Researcher: Which surface of this helix-turn-helix (HTH) domain protein does the minibinder cover?

Target sequence: MVNERFTPTENQERVLDVFKKGREIPDEPWGYANPLRIRAETGMKKQRVNDALGSLVDAGWIEQHHVDDEPVRGLYRFVDDPREE

Starting binder sequence: SLLERKLLPILEPAAAPMVAVMRQAGASRDEIEEFRRRATDPDTPLANVGVVAMWRKRLAAKYPGYREGFKKVLSDFMDSVNRLDEESAAAADQ

Here is the predicted structure of the unmutated complex.
């Protein structure tokens, strides 16, 4: 369930922007990211990236990716940004 | 950047098992070439993980008999990415 009352911090917005890259490009894969890509694109240190991912997952805006109900470690996907509805 | 240069050498070896699964699932030559080009693009190495995950999702929907093979390939690829992340983060913190 997506928490519509969640307000991202600046760092959490930077992480969200990585997931949204490519969304407006037709037929472009988008919505998946991992901590390595997030660190490299944002310049944030690993601890800050992991903290931001944890908060975004707790809010339901991002989720860990699953295949056949098993998590893929280190791979996350965008679920929703309820501010855009 | 240094992270981008470290990621480039693992892209082609990580993509090759996916290509093998695609062939076994009956994917066309054009589908395989498109995937390989996108997954190993040296200009977007940080985004290429998303390409692998999306293509796995597309192919599992189209060729459901090979879903388990696609799962293992994605997991193995992510193990390599996660190891690079841990090693590079530890080096940066020192």

Modeller: It covers the target's helical stretch from P35 to K46 and the loops around P29 and V72, mainly using its own third and fourth helices. All structures and effects here are predictions, with no binding measurements behind them. Each variant is compared with the reference, the best design so far.

Researcher: What does K71Y/D85W do in the binder's fourth helix?

Modeller: It brings a large predicted loss, with no reliable pose. In the reference, K71 forms a salt bridge with the target's E70, and D85 with its R39 and K46. Bulky aromatics may fit poorly here, but their effects cannot be separated.

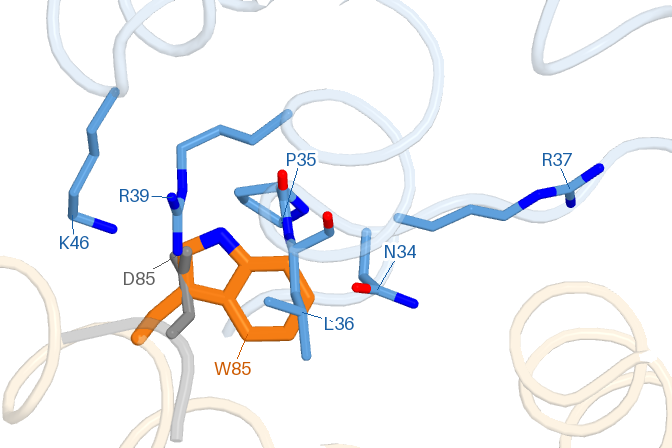
D85W, overlaid on the reference pose near the target's L36, R39 and K46, with the old side chain gray, the new one orange and target residues blue. Dashes in these pictures mark polar contacts in a single prediction; the description keeps to bonds found in a majority of the models.

Researcher: And R38Q/L74A?

Modeller: Computed binding goes down sharply, and the binder's placement is again uncertain. R38, in the second helix, normally pairs with the target's E28, while L74, in the fourth, rests against its V72 and L75. Alanine could leave a hole in that hydrophobic contact, though glutamine may contribute too.

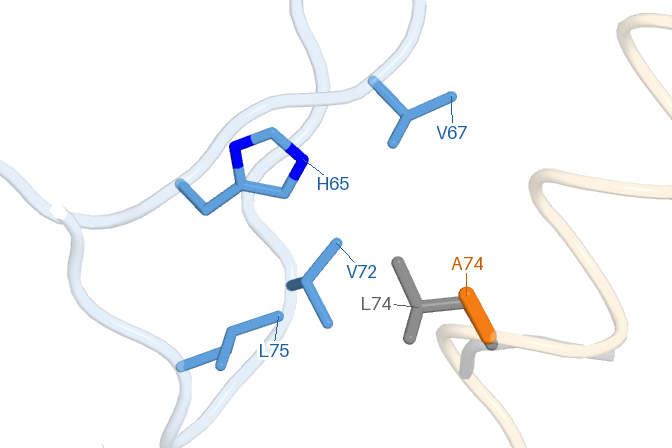
L74A, overlaid on the reference pose near the target's V72 and L75.

Researcher: What about R56H, in the third helix?

Modeller: It comes out ahead in the prediction and becomes the reference. Histidine keeps arginine's contact with the target's V67. The binder's L7, V49 and A53 gain contacts with the target's L36, N34 and L75, respectively, so the shorter side chain may let the binder settle differently.

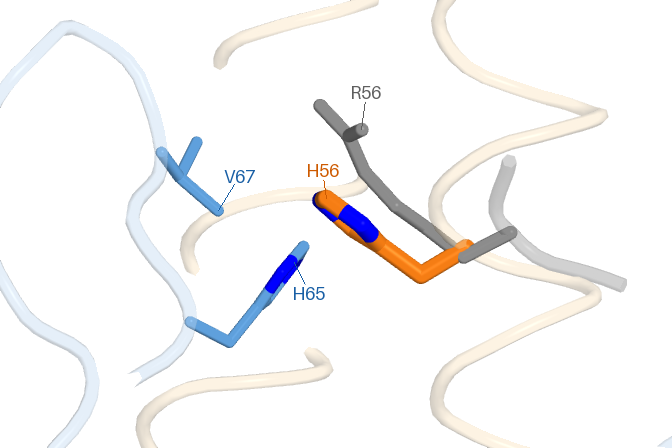
R56H beside the target's H65 and V67.

Researcher: How does E68M fare?

Modeller: Computed binding is essentially unchanged, so the reference stays. The binder's E68, in the fourth helix, lies near the target's like-charged D68, which methionine only grazes. Any repulsion there seems to cost little.

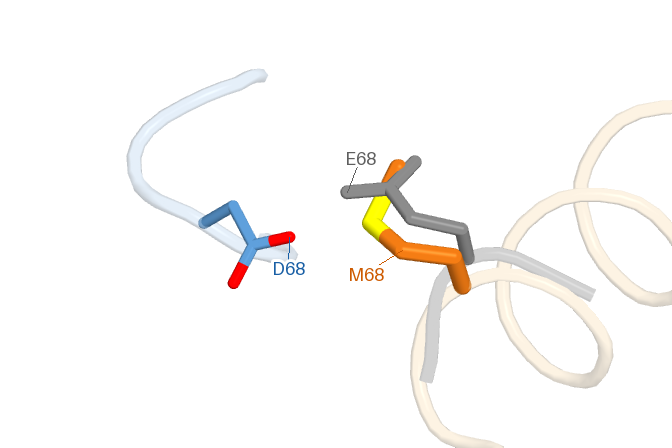
E68M near the target's D68.

Researcher: And L84H/E86V, further along that helix?

Modeller: That variant comes out far behind in the prediction. L84 lies against the target's L36 and E86 forms a salt bridge with its R73, whereas neither replacement holds a lasting contact. Losing either the hydrophobic packing or the charge pair could be responsible.

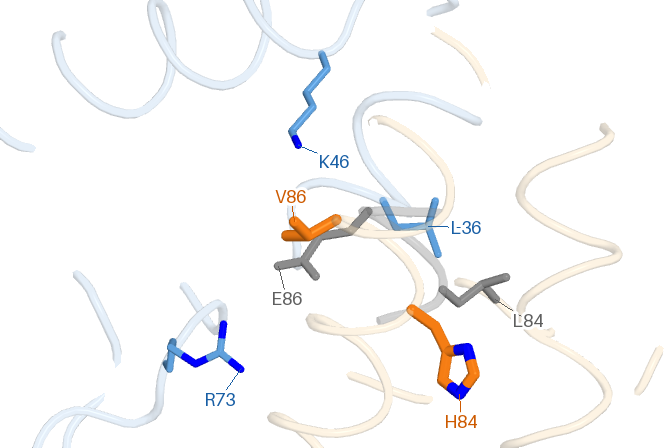
L84H/E86V with the target's L36, K46 and R73.

Researcher: What happens with K71R?

Modeller: There is no clear predicted gain or loss, and lysine stays. Arginine still touches the target's V67 but gives up the salt bridge with its E70, suggesting that this pairing is dispensable.

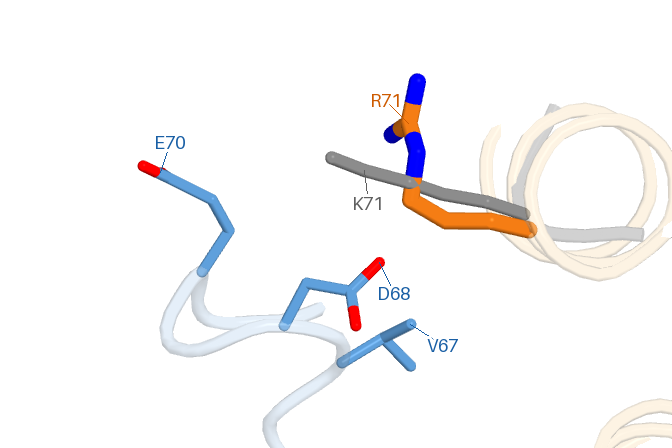
K71R near the target's V67, D68 and E70.

Researcher: And L46F/E68K?

Modeller: Computed binding goes down. In the third helix, phenylalanine meets the target's R37 and A40 just as leucine does, while K68 finds no steady partner despite its reversed charge. The binder's L7 and V49 lose their contacts. The larger ring might shift the binder, but neither mutation is isolated.

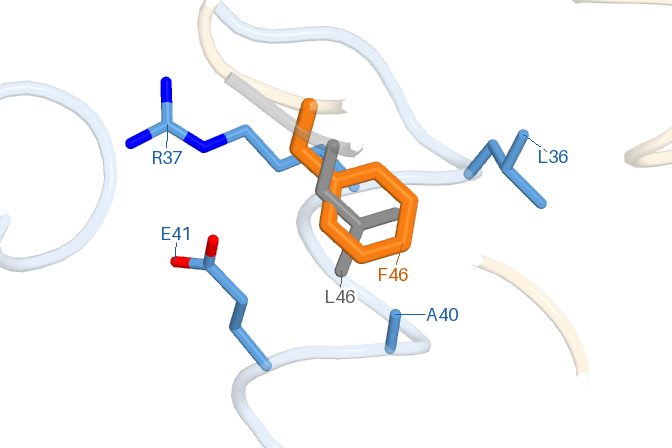
L46F beside the target's R37 and A40.

Researcher: What does K57E/S75F do?

Modeller: It gives a predicted gain, and both mutations enter the reference. In the third helix, K57 sits near the target's positive R77, whereas glutamate hydrogen-bonds to its H65. In the fourth, S75 has no stable contact, whereas phenylalanine spreads across the target's V67, E70, P71 and V72. Relieved repulsion and new nonpolar packing are both plausible contributors.

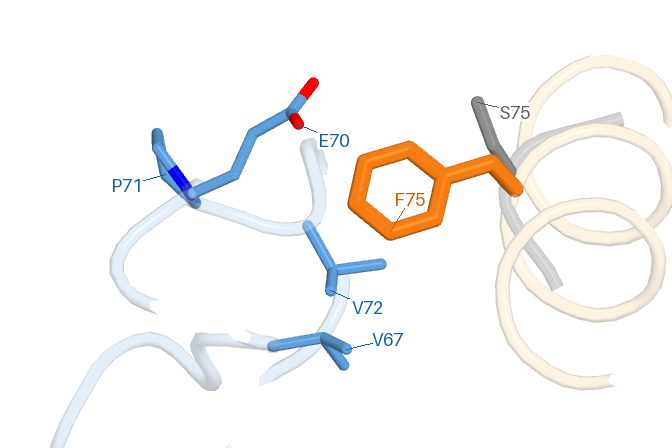
S75F with the target's V67, E70, P71 and V72.

Researcher: How about A53D/F75L?

Modeller: The result is a predicted loss. A53, in the third helix, nestles against the target's Y32 and L75; aspartate keeps only the latter and brings charge to a largely nonpolar spot. Leucine at binder position 75 reaches only the target's V72. Either change could hurt.

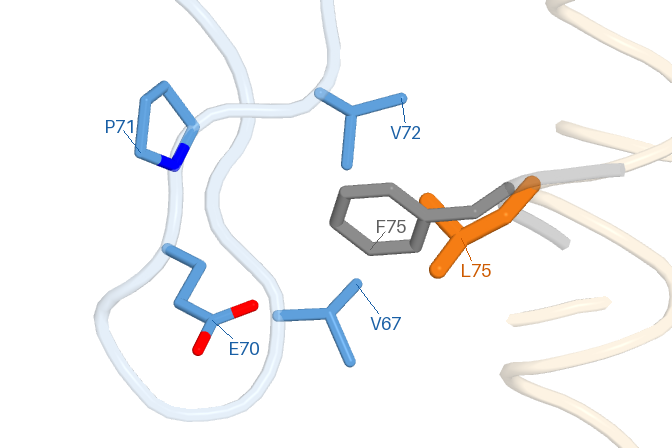
A53D/F75L, showing position 75 near the target's V67, E70, P71 and V72.

Researcher: And F75L/N82L?

Modeller: This pair also comes out behind in the prediction. The binder's L75 again touches only the target's V72. In the same helix, leucine at 82 stays against the target's R73 but cannot make asparagine's hydrogen bond to that backbone. The shared F75L hints that the broad ring matters, although it never appears alone.

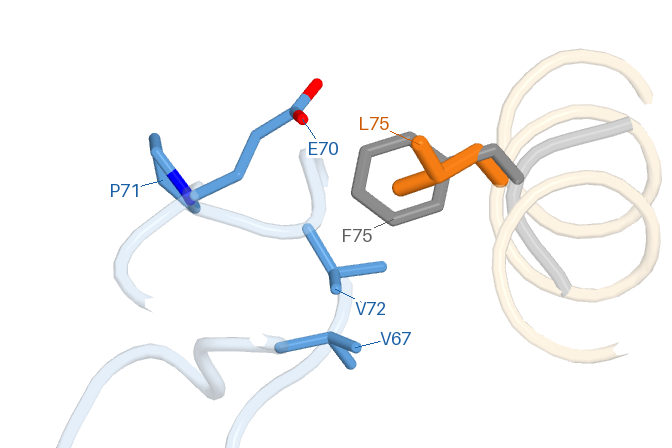
F75L/N82L, showing position 75 near the target's V67, E70, P71 and V72.

Researcher: What about A53I by itself?

Modeller: Computed binding goes down steeply. Isoleucine still touches the target's Y32 and L75, but the binder's H56 and E57 lose their packing against the target's V67 and H65. The site probably has little spare room, so a branched side chain may lever the third helix away.

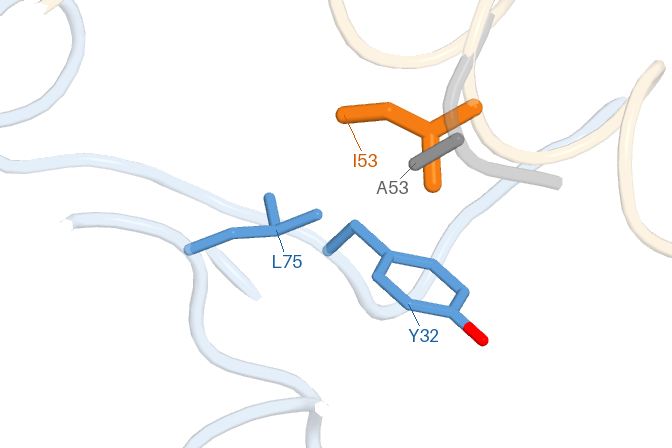
A53I beside the target's Y32 and L75.

Researcher: And R38M/S80D?

Modeller: It comes out about level in the prediction and is not kept. Methionine retains arginine's contact with the target's P29 without the salt bridge to its E28, and position 80, in the fourth helix, stays out of steady contact. That bridge seems optional, which casts more suspicion on L74A in the earlier pair.

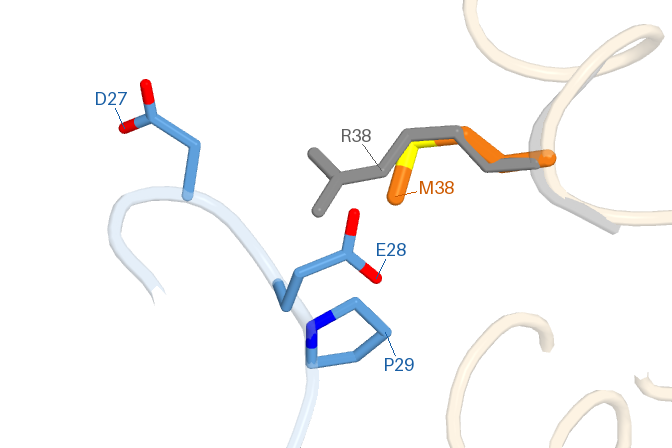
R38M near the target's D27, E28 and P29.

Researcher: What does G50R/R67M give?

Modeller: A large predicted loss. G50, in the third helix, only brushes the target's Y32. Arginine there adds a salt bridge to the target's E28 and hydrogen bonds to its K21 and P29 backbone, but approaches its positive R37. Meanwhile, the binder's E57 loses the target's H65, and R67M, in the fourth helix, removes a bridge to the target's D68. Crowding or repulsion may outweigh the new bonds, though the cause is unresolved.

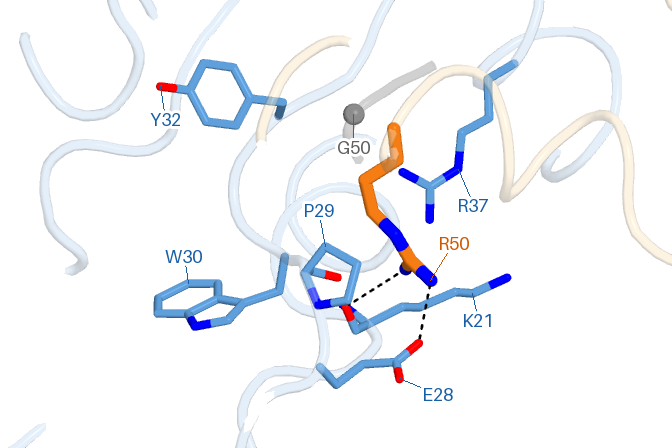
G50R among the target's K21, E28, P29, Y32 and R37.

Researcher: How does M54Q do?

Modeller: It comes out behind in the prediction. Both side chains reach from the third helix to the target's P29, but the binder's L74 loses the target's L75, and its L46 loses the target's E41. A polar amide probably suits the proline ring less well than methionine does.

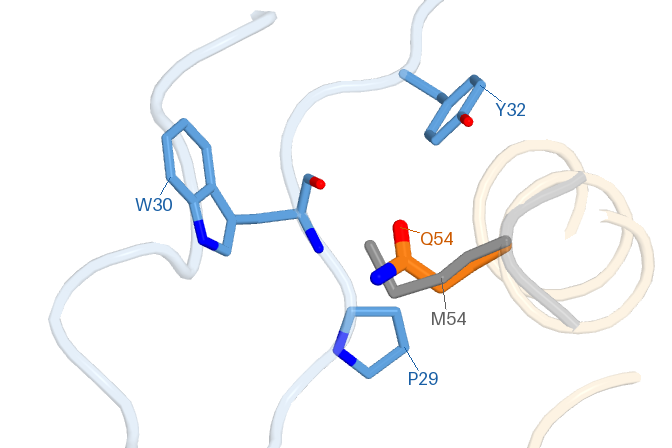
M54Q near the target's P29, W30 and Y32.

Researcher: And H56L/D85L?

Modeller: Computed binding goes down a long way. Leucine at 56 no longer holds the target's V67. Leucine at 85 keeps the target's L36 but loses aspartate's contacts with its P35, R39 and K46. A purely nonpolar side chain may be a poor neighbour for those charges, but both mutations shed contacts.

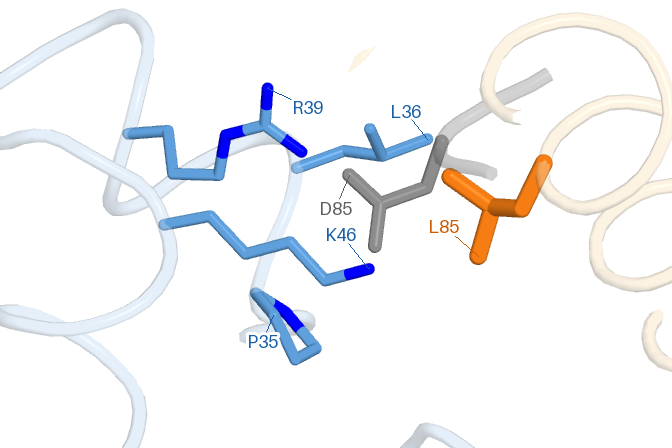
D85L with the target's P35, L36, R39 and K46.

Researcher: What about P17A/D85H?

Modeller: The variant comes out ahead in the prediction and becomes the reference. Histidine gives up aspartate's salt bridges, yet packs against the target's P35, L36 and R39 and hydrogen-bonds to R39. A compact polar ring may suit this mixed surface. Position 17 makes no lasting target contact either way, but alanine could steady the first helix, so the credit is uncertain.

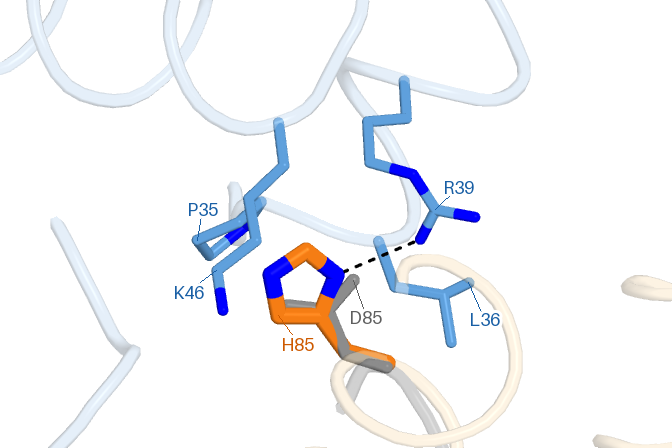
D85H with the target's P35, L36, R39 and K46.

Researcher: And R67K?

Modeller: Computed binding holds about steady, so arginine stays. In this reference, the binder's R67 hardly reaches the target's D68. Lysine forms a salt bridge there, perhaps too exposed to water to add much.

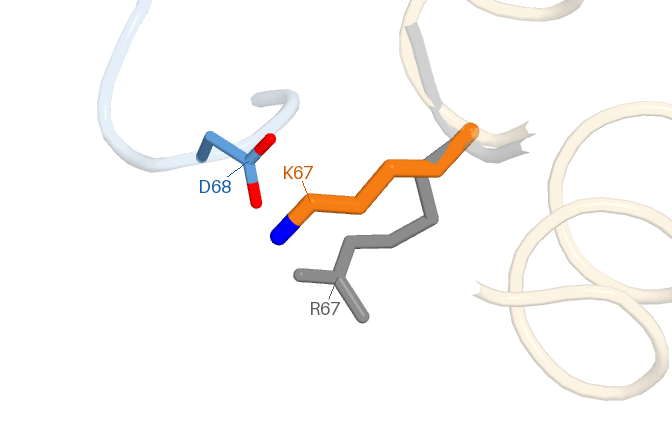
R67K near the target's D68.

Researcher: Which design is best overall?

Modeller: The one carrying P17A/R56H/K57E/S75F/D85H. It comes out far ahead of the start in the prediction, with a confidently modelled interface.

Final binder sequence: SLLERKLLPILEPAAAAMVAVMRQAGASRDEIEEFRRRATDPDTPLANVGVVAMWHERLAAKYPGYREGFKKVLFDFMDSVNRLHEESAAAADQ

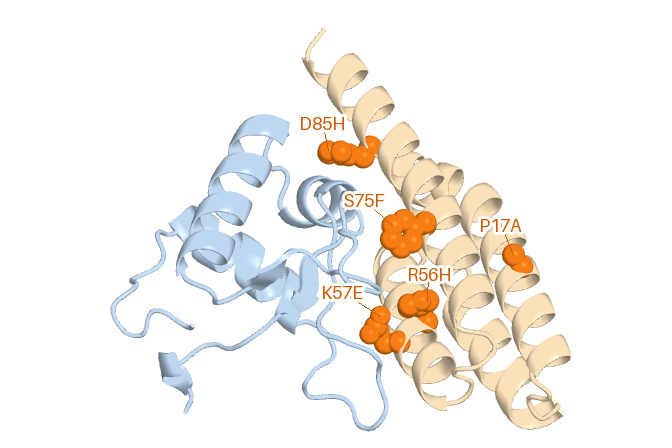
The final complex, with the target pale blue, the binder pale orange and side chains that differ from the start as orange spheres.

Researcher: So what does this target want from a binder?

Modeller: The predictions favor close, mostly nonpolar packing. On the binder's third helix, that means a small A53 against the target's Y32 and L75, and M54 against its P29. On the fourth, L74, F75 and M78 cover the loop around the target's V72, and L84 meets its L36.

Around that packing, they favor H56 beside the target's V67 and hydrogen bonds from the binder's E57, N82 and H85 to the target's H65, R73 backbone and R39, respectively. Much of this evidence comes from paired mutations, and M78 is supported only by its contacts.

They argue against bulk at binder position 53 and a polar amide at 54. Less certainly, they disfavor large residues at 46 and 50, smaller ones at 74 and 75, and leucine or tryptophan at 85. Salt bridges from binder positions 38, 67 and 71 appear to matter little, so fit seems more valuable here than extra charge pairs.